# Designing a minibinder against a pyridoxamine 5'-phosphate oxidase N-terminal domain protein

A tryptophan in a target loop anchors this site, with nonpolar side chains on one side and a rim rich in lysine and arginine nearby. The target is a pyridoxamine 5'-phosphate oxidase N-terminal domain-containing protein from a Deltaproteobacteria bacterium, and the binder is a helical, 91-residue design. All structures and outcomes here are computed, and none has been checked by experiment.

Target sequence: MNKKIIVWGLFLLCGVTQLQTATAGEGGNVLSDEIKAALKSESYIYVATRRANGEWSTAAPIWFMYDGEAVYFTTEPKSHKARRIQRGSPVRISVGRTDGPTFEGTAQFIKDAETVDRMGTAYSEKYWIAKLGLFRPRSARVTAGKTVAVKVMPGS

Starting binder: GILEELLYFLIGQDMSASQIMEFFEDEGEDMLEQAKTNPDPELIKALRRIFSAMIRYMRRNMAPGDAADDDDDDDDDDDDDLFAFLRRLAR

Co-folded model of the target and the binder:
Amino acid sequence: MNKKIIVWGLFLLCGVTQLQTATAGEGGNVLSDEIKAALKSESYIYVATRRANGEWSTAAPIWFMYDGEAVYFTTEPKSHKARRIQRGSPVRISVGRTDGPTFEGTAQFIKDAETVDRMGTAYSEKYWIAKLGLFRPRSARVTAGKTVAVKVMPGS
Amino acid sequence: GILEELLYFLIGQDMSASQIMEFFEDEGEDMLEQAKTNPDPELIKALRRIFSAMIRYMRRNMAPGDAADDDDDDDDDDDDDLFAFLRRLAR
């Protein structure tokens, strides 16, 4: 008698909790569900920065990490994209291909060792070359100034 | 594949030919030694082919006419030259 009532109560509670997950996604995140899905499934993004004349650069493919909120990549400290970001350039990201799902974001350099080492782990899970131990983001290289790590926060 | 991964890594690092040479000098011996000690022969063969294509690129771009003299104020024209070269290698 008691066991049947408990089972019915648990089913009703589980059903109600599914409805509550739908309200948070749009209000707390600039990225559409299509862009998020592409970031989770695609191997590359195409990154453009603003040139001095105000035009977007050619979008170039790059390895990346997506953590569910932001996009991360590394580049040469003296690269055009690093210099433009240092001067305040926004970043435009197309996912998977140059005409793919696209968003703009605010870029910042990061040196946080935990985040950079997480990028190394994420790269090793996504890229065969990084699985071999090659070309991983490493906090020691960021600290030594041999590479820069960039965090891109989506923004409108 | 592995060739696309390497080319897109190098393109995304946005390095000049001289910076690619410095990168290989700084890390290349360790990378090649790791590849020798991690014996997946198909991955080693693919990496050797890719590194050979990169070395040929660097030999060509050590000649006069390399656009590696960019300053902070330049636009993307030098990036387009390196990008076009790497795409040709990927064919």

The binder's first helix lies along target Tyr44, Pro61 and Trp63, while its second and third helices reach target Leu132, Leu134 and Phe135. Each variant is made from, and compared with, the parent sequence, meaning the best design so far.

## 1. Y8A, G12F and E27L

The binder with Y8A, G12F and E27L should, by prediction, bind far less avidly than the parent sequence, which is kept. No reliable pose emerges. In the parent, binder Tyr8 rests on target Tyr44 and Pro61, Glu27 pairs with target Arg138, and the Gly12 backbone hydrogen-bonds to target Pro61, Thr75 and Lys81. Such a close approach probably leaves little room for phenylalanine, but any of the replacements could be responsible.

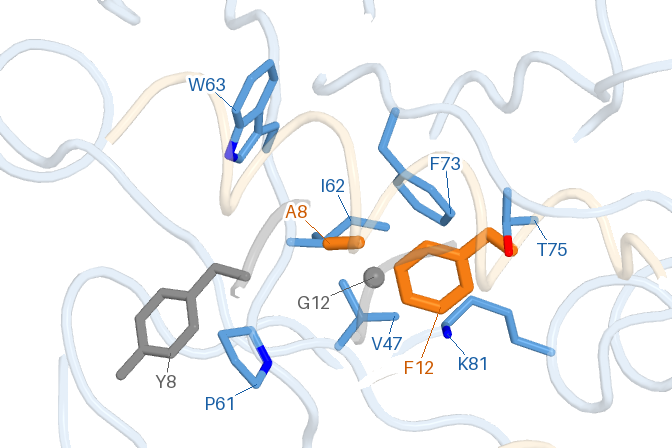
G12F and Y8A laid onto the earlier pose near target Pro61, Trp63, Thr75 and Lys81, with old side chains gray, new ones orange and target residues blue. In every panel, a dashed line is a polar contact in that particular model; the text goes by what most predictions agree on, which may be fewer bonds.

## 2. D72S

With D72S installed, the design is predicted to be an equivalent binder, and the parent stays. Binder Asp72, in an acidic loop, only grazes target Arg83 and Arg87, and serine makes no lasting contact. This charge appears dispensable.

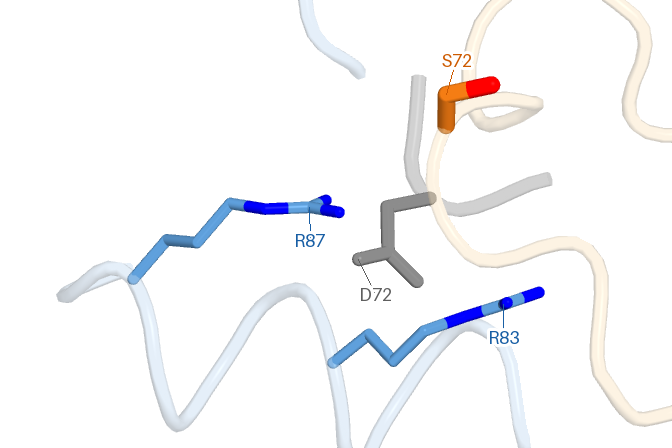
D72S with target Arg83 and Arg87.

## 3. Q13H

With Q13H, the binder may well bind less avidly, according to the prediction, so glutamine is retained. Binder Gln13 ends the first helix, hydrogen-bonding to the backbone of target Thr74 and, through its own backbone, to target Thr75 and Glu76. Histidine still touches both threonines and bonds to Thr74, but the backbone links disappear. The rigid ring probably fits less well, and a new salt bridge from binder Asp74 to target Arg87 does not compensate.

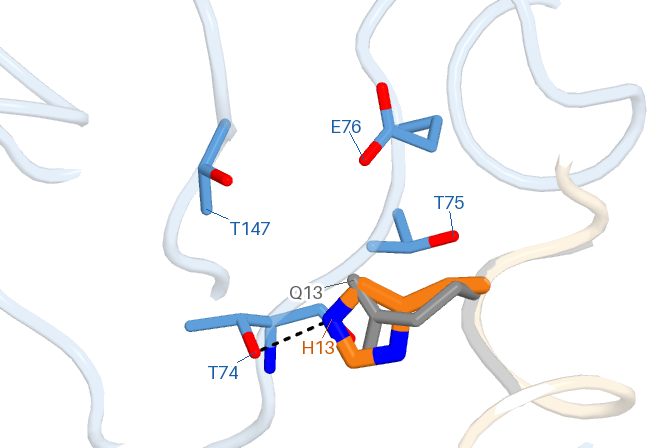
Q13H with target Thr74, Thr75 and Glu76.

## 4. D75R

With D75R, computed binding comes out about equal to that of the parent, which stands. Binder Asp75 has no steady partner, and arginine only brushes target His80 and Arg84. Neighboring binder Asp70 and Asp73 gain contacts with the target's arginines, suggesting that this loop can rearrange around a reversed charge.

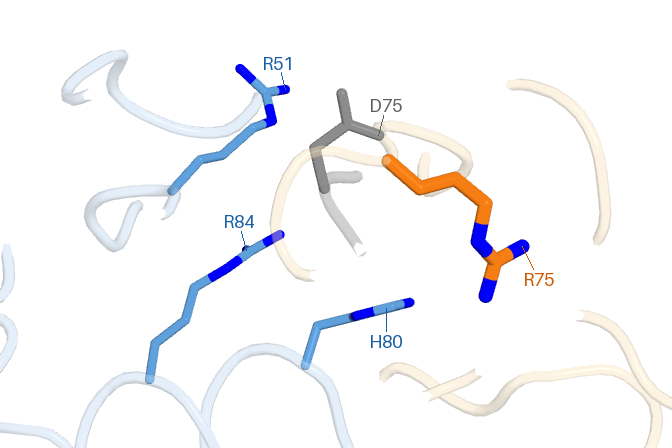
D75R with target Arg51, His80 and Arg84.

## 5. E4A

The predicted binding call for E4A is no change, and the replacement is not kept. Binder Glu4 leans on target Tyr44, which alanine scarcely reaches. That contact seems to contribute little.

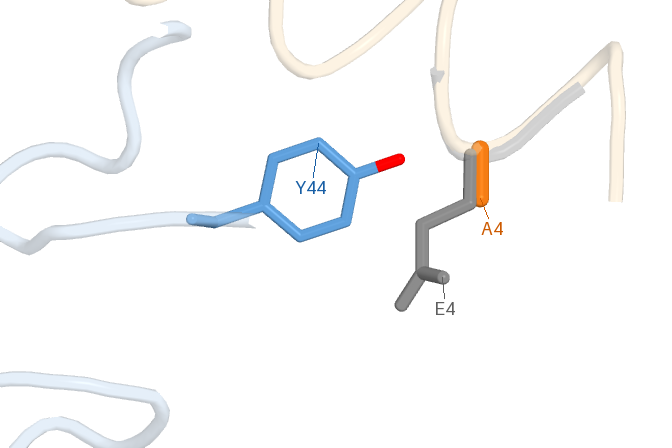
E4A with target Tyr44.

## 6. D14L and N38I

Bearing D14L and N38I, the binder is expected to bind less strongly, and both are dropped. Binder Asp14 sits against target Ser79 and hydrogen-bonds to the backbone of His80 and Lys81, as a carboxylate often does at the start of a helix. Leucine cannot do this and loses contact. Binder Ile38 newly reaches target Leu132 and Leu134, but the pose shifts, and binder Phe23 and Met31 leave that nonpolar patch. The lost hydrogen bonds are a plausible cause, though neither replacement is tested alone.

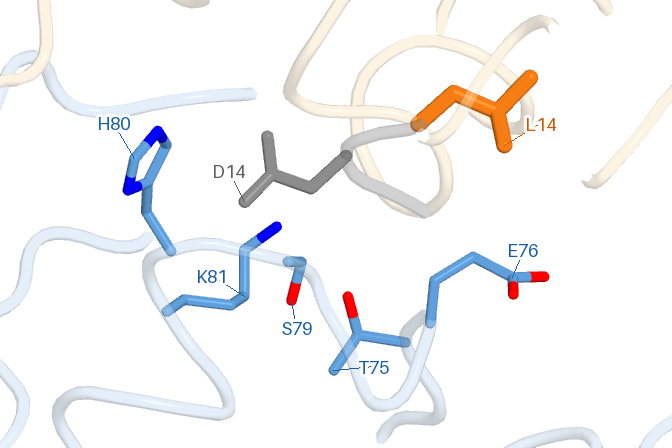
D14L with target Ser79, His80 and Lys81.

## 7. Y8E and D14T

The binder with Y8E and D14T should bind less avidly, as modelled, leaving the parent in place. There is no dependable pose to inspect. Glutamate puts a charge where binder Tyr8 covered target Tyr44 and Pro61, and threonine removes the carboxylate facing target His80 and Lys81. Either could account for the loss.

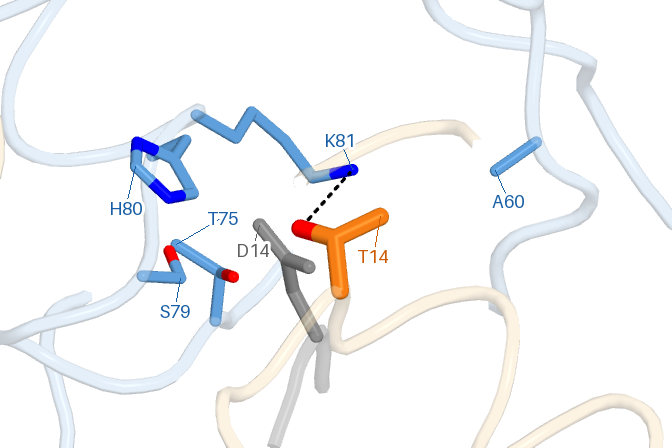
D14T with target Ser79, His80 and Lys81.

## 8. L6V, D26E and L47Y

With L6V, D26E and L47Y installed, the design is predicted to be a far superior binder, and it becomes the parent sequence. Binder Asp26 hardly reaches target Lys146, whereas the longer glutamate forms salt bridges with both Lys146 and Arg141. Binder position 6 trades target Phe135 for Ile129, and Tyr47 keeps the leucine's contact with target Leu134.

Elsewhere, binder Gln19 bonds to target Glu76, Glu27 meets target Leu134, and Met54 meets target Phe135. The salt bridges are an attractive explanation, but the gain belongs to the replacements as a set.

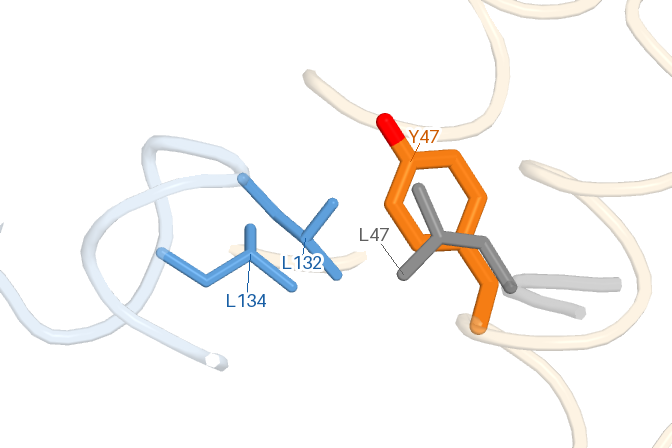
L47Y with target Leu132 and Leu134, the old binder laid onto the new pose.

## 9. E5D

With E5D, the prediction is that the binder may well bind far less avidly, so glutamate stays. Binder Glu5 lies against target Trp63, Tyr127, Trp128 and Ile129 and hydrogen-bonds to the backbone of the last two. Aspartate holds on to Trp63 and bonds to target Tyr44, but loses the whole 127–129 segment. Since the charge is unchanged, reach is probably what matters.

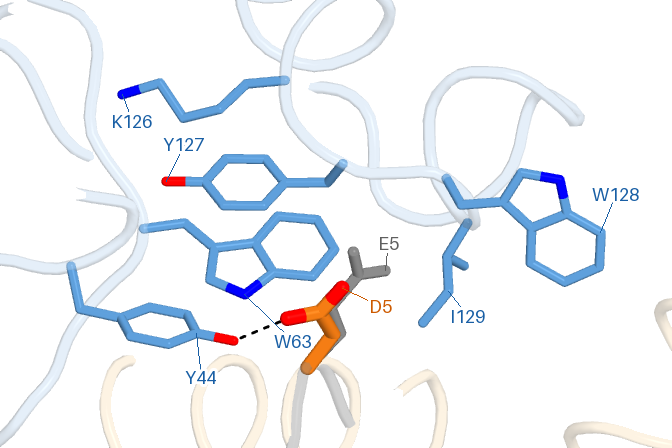
E5D with target Tyr44, Trp63, Tyr127, Trp128 and Ile129.

## 10. Q19Y

With Q19Y, modelled binding comes out about level with the parent, which is retained. In the binder's second helix, tyrosine still touches target Glu76 but gives up the glutamine's hydrogen bond to it, bonding instead to target Arg141 and the Lys146 backbone. Binder Phe23 loses contact with Arg141. The exchanges seem to cancel.

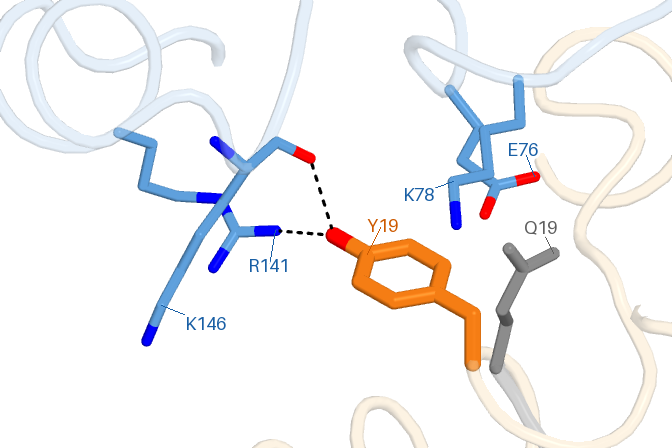
Q19Y with target Glu76, Arg141 and Lys146.

## 11. D14E and D30I

The predicted call for D14E with D30I is a gain, and this variant becomes the parent. Binder Glu14 keeps the contacts with target Ser79 and the His80 backbone and adds a salt bridge to Lys81. Binder Asp30 had no stable partner, while isoleucine settles on target Leu134. Binder Glu22 also pairs with target Lys146. Both replacements suit their surroundings, and their shares cannot be separated.

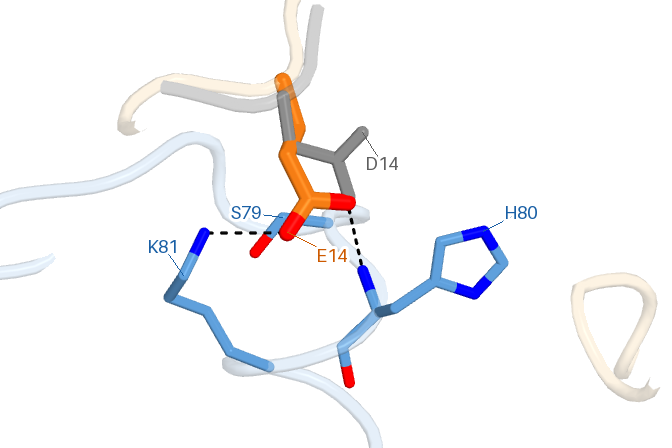
D14E with target Ser79, His80 and Lys81.

## 12. Y8L, F23Y and D71E

Bearing Y8L, F23Y and D71E, the binder is predicted to bind less strongly, and none is kept. Binder Leu8 still meets target Tyr44 and Pro61, Tyr23 still meets target Phe135 and Arg141, and position 71 stays unengaged. However, the pose moves, and binder Glu5 loses its hydrogen bonds to target Trp63 and Trp128. That may explain the decline, though which replacement triggers it is unclear.

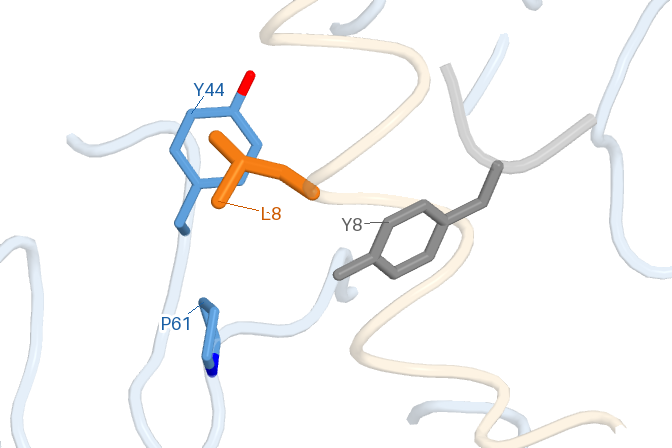
Y8L with target Tyr44 and Pro61, the old binder laid onto the new pose.

## 13. F9L and Q19E

The binder with F9L and Q19E should bind far less avidly in the prediction, so the parent stands. Binder Leu9 touches target Trp63 and Phe135 as phenylalanine did, but offers them no ring. Binder Glu19 puts a negative charge beside target Glu76, where glutamine made a hydrogen bond, and the pose shifts. Repulsion, poorer aromatic packing or both may be at work.

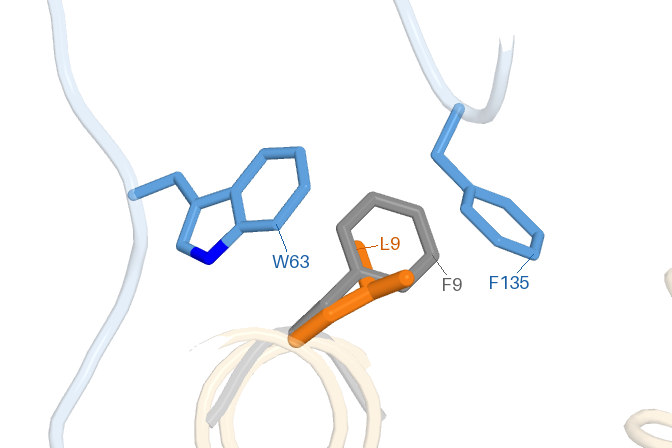
F9L with target Trp63 and Phe135.

## 14. Q19H

With Q19H installed, the design is expected to be a superior binder and takes over as the parent. Binder His19 both hydrogen-bonds to target Glu76 and rests against it. Binder Val6, Met15 and Met31 gain contacts, although Gly12, Phe23 and Ile50 lose some. Histidine may work by combining the glutamine's hydrogen bond with ring packing like the tyrosine's, while avoiding the glutamate's charge.

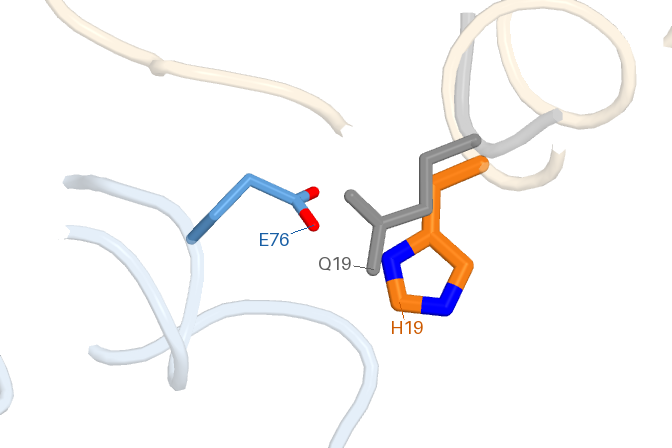
Q19H with target Glu76.

## 15. I2L and F23L

With I2L and F23L, the binder may well bind far less avidly, by prediction, and both are discarded. Binder Leu2 lies against target Trp128 and Ile129, where isoleucine only skimmed Ile129. Binder Leu23 still touches target Phe135, though Val6 no longer does. These contacts do not explain so large a drop. Losing the ring at position 23 is one possibility.

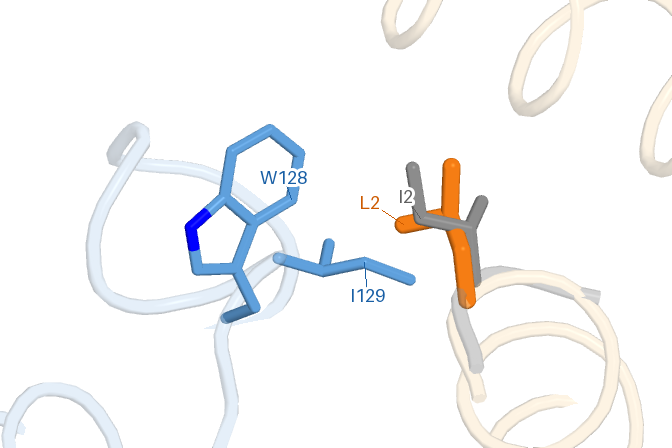
I2L with target Trp128 and Ile129.

## 16. D80Q

With D80Q, computed binding comes out about the same, and the parent is kept. Binder Asp80, in the fourth helix, forms a salt bridge with target Arg51 and hydrogen-bonds to target Thr58. Glutamine keeps none of this, so these contacts apparently add little.

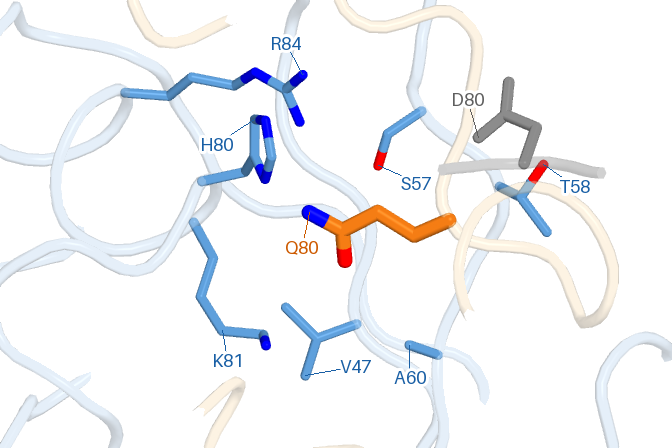
D80Q with target Ser57, Thr58 and Ala60, the old binder laid onto the new pose.

## The final design

The best design is variant 14, carrying L6V, D14E, Q19H, D26E, D30I and L47Y. It is predicted to bind far better than the starting binder, with a confidently modelled interface.

Final binder: GILEEVLYFLIGQEMSASHIMEFFEEEGEIMLEQAKTNPDPELIKAYRRIFSAMIRYMRRNMAPGDAADDDDDDDDDDDDDLFAFLRRLAR

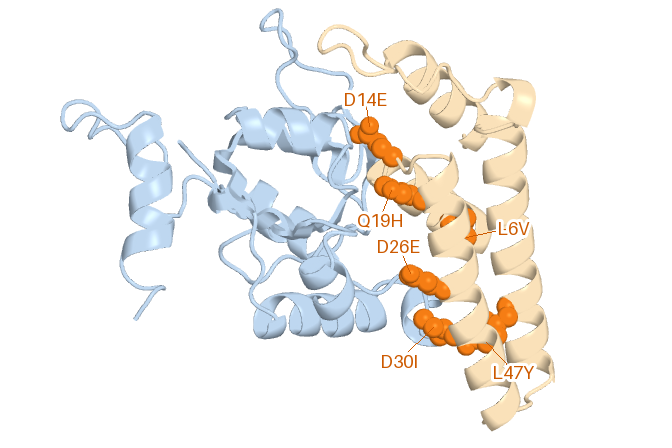
The whole final complex, with the target pale blue, the binder pale orange and side chains that differ from the start as orange spheres.

## What this target wants

The predictions favor keeping the binder's first helix closely fitted. Single replacements support a full-length glutamate at position 5, reaching the backbone of target Trp128 and Ile129, and glutamine at 13, beside target Thr74. They also favor histidine at 19, against target Glu76.

Evidence from combined replacements is less certain. It favors binder glutamates at 14 and 26, facing target Lys81 and the Arg141–Lys146 pair, and Val6, Ile30 and Tyr47 on the target's nonpolar patch from Ile129 to Phe135. It also supports retaining binder Gly12 and the aromatic Tyr8, Phe9 and Phe23.

The predictions argue against shortening binder Glu5 and, more tentatively, against bulk at 12, an uncharged residue at 14 or an acid at 19. The replacements tried at binder positions 4, 72, 75 and 80 make little predicted difference, even where they remove a salt bridge.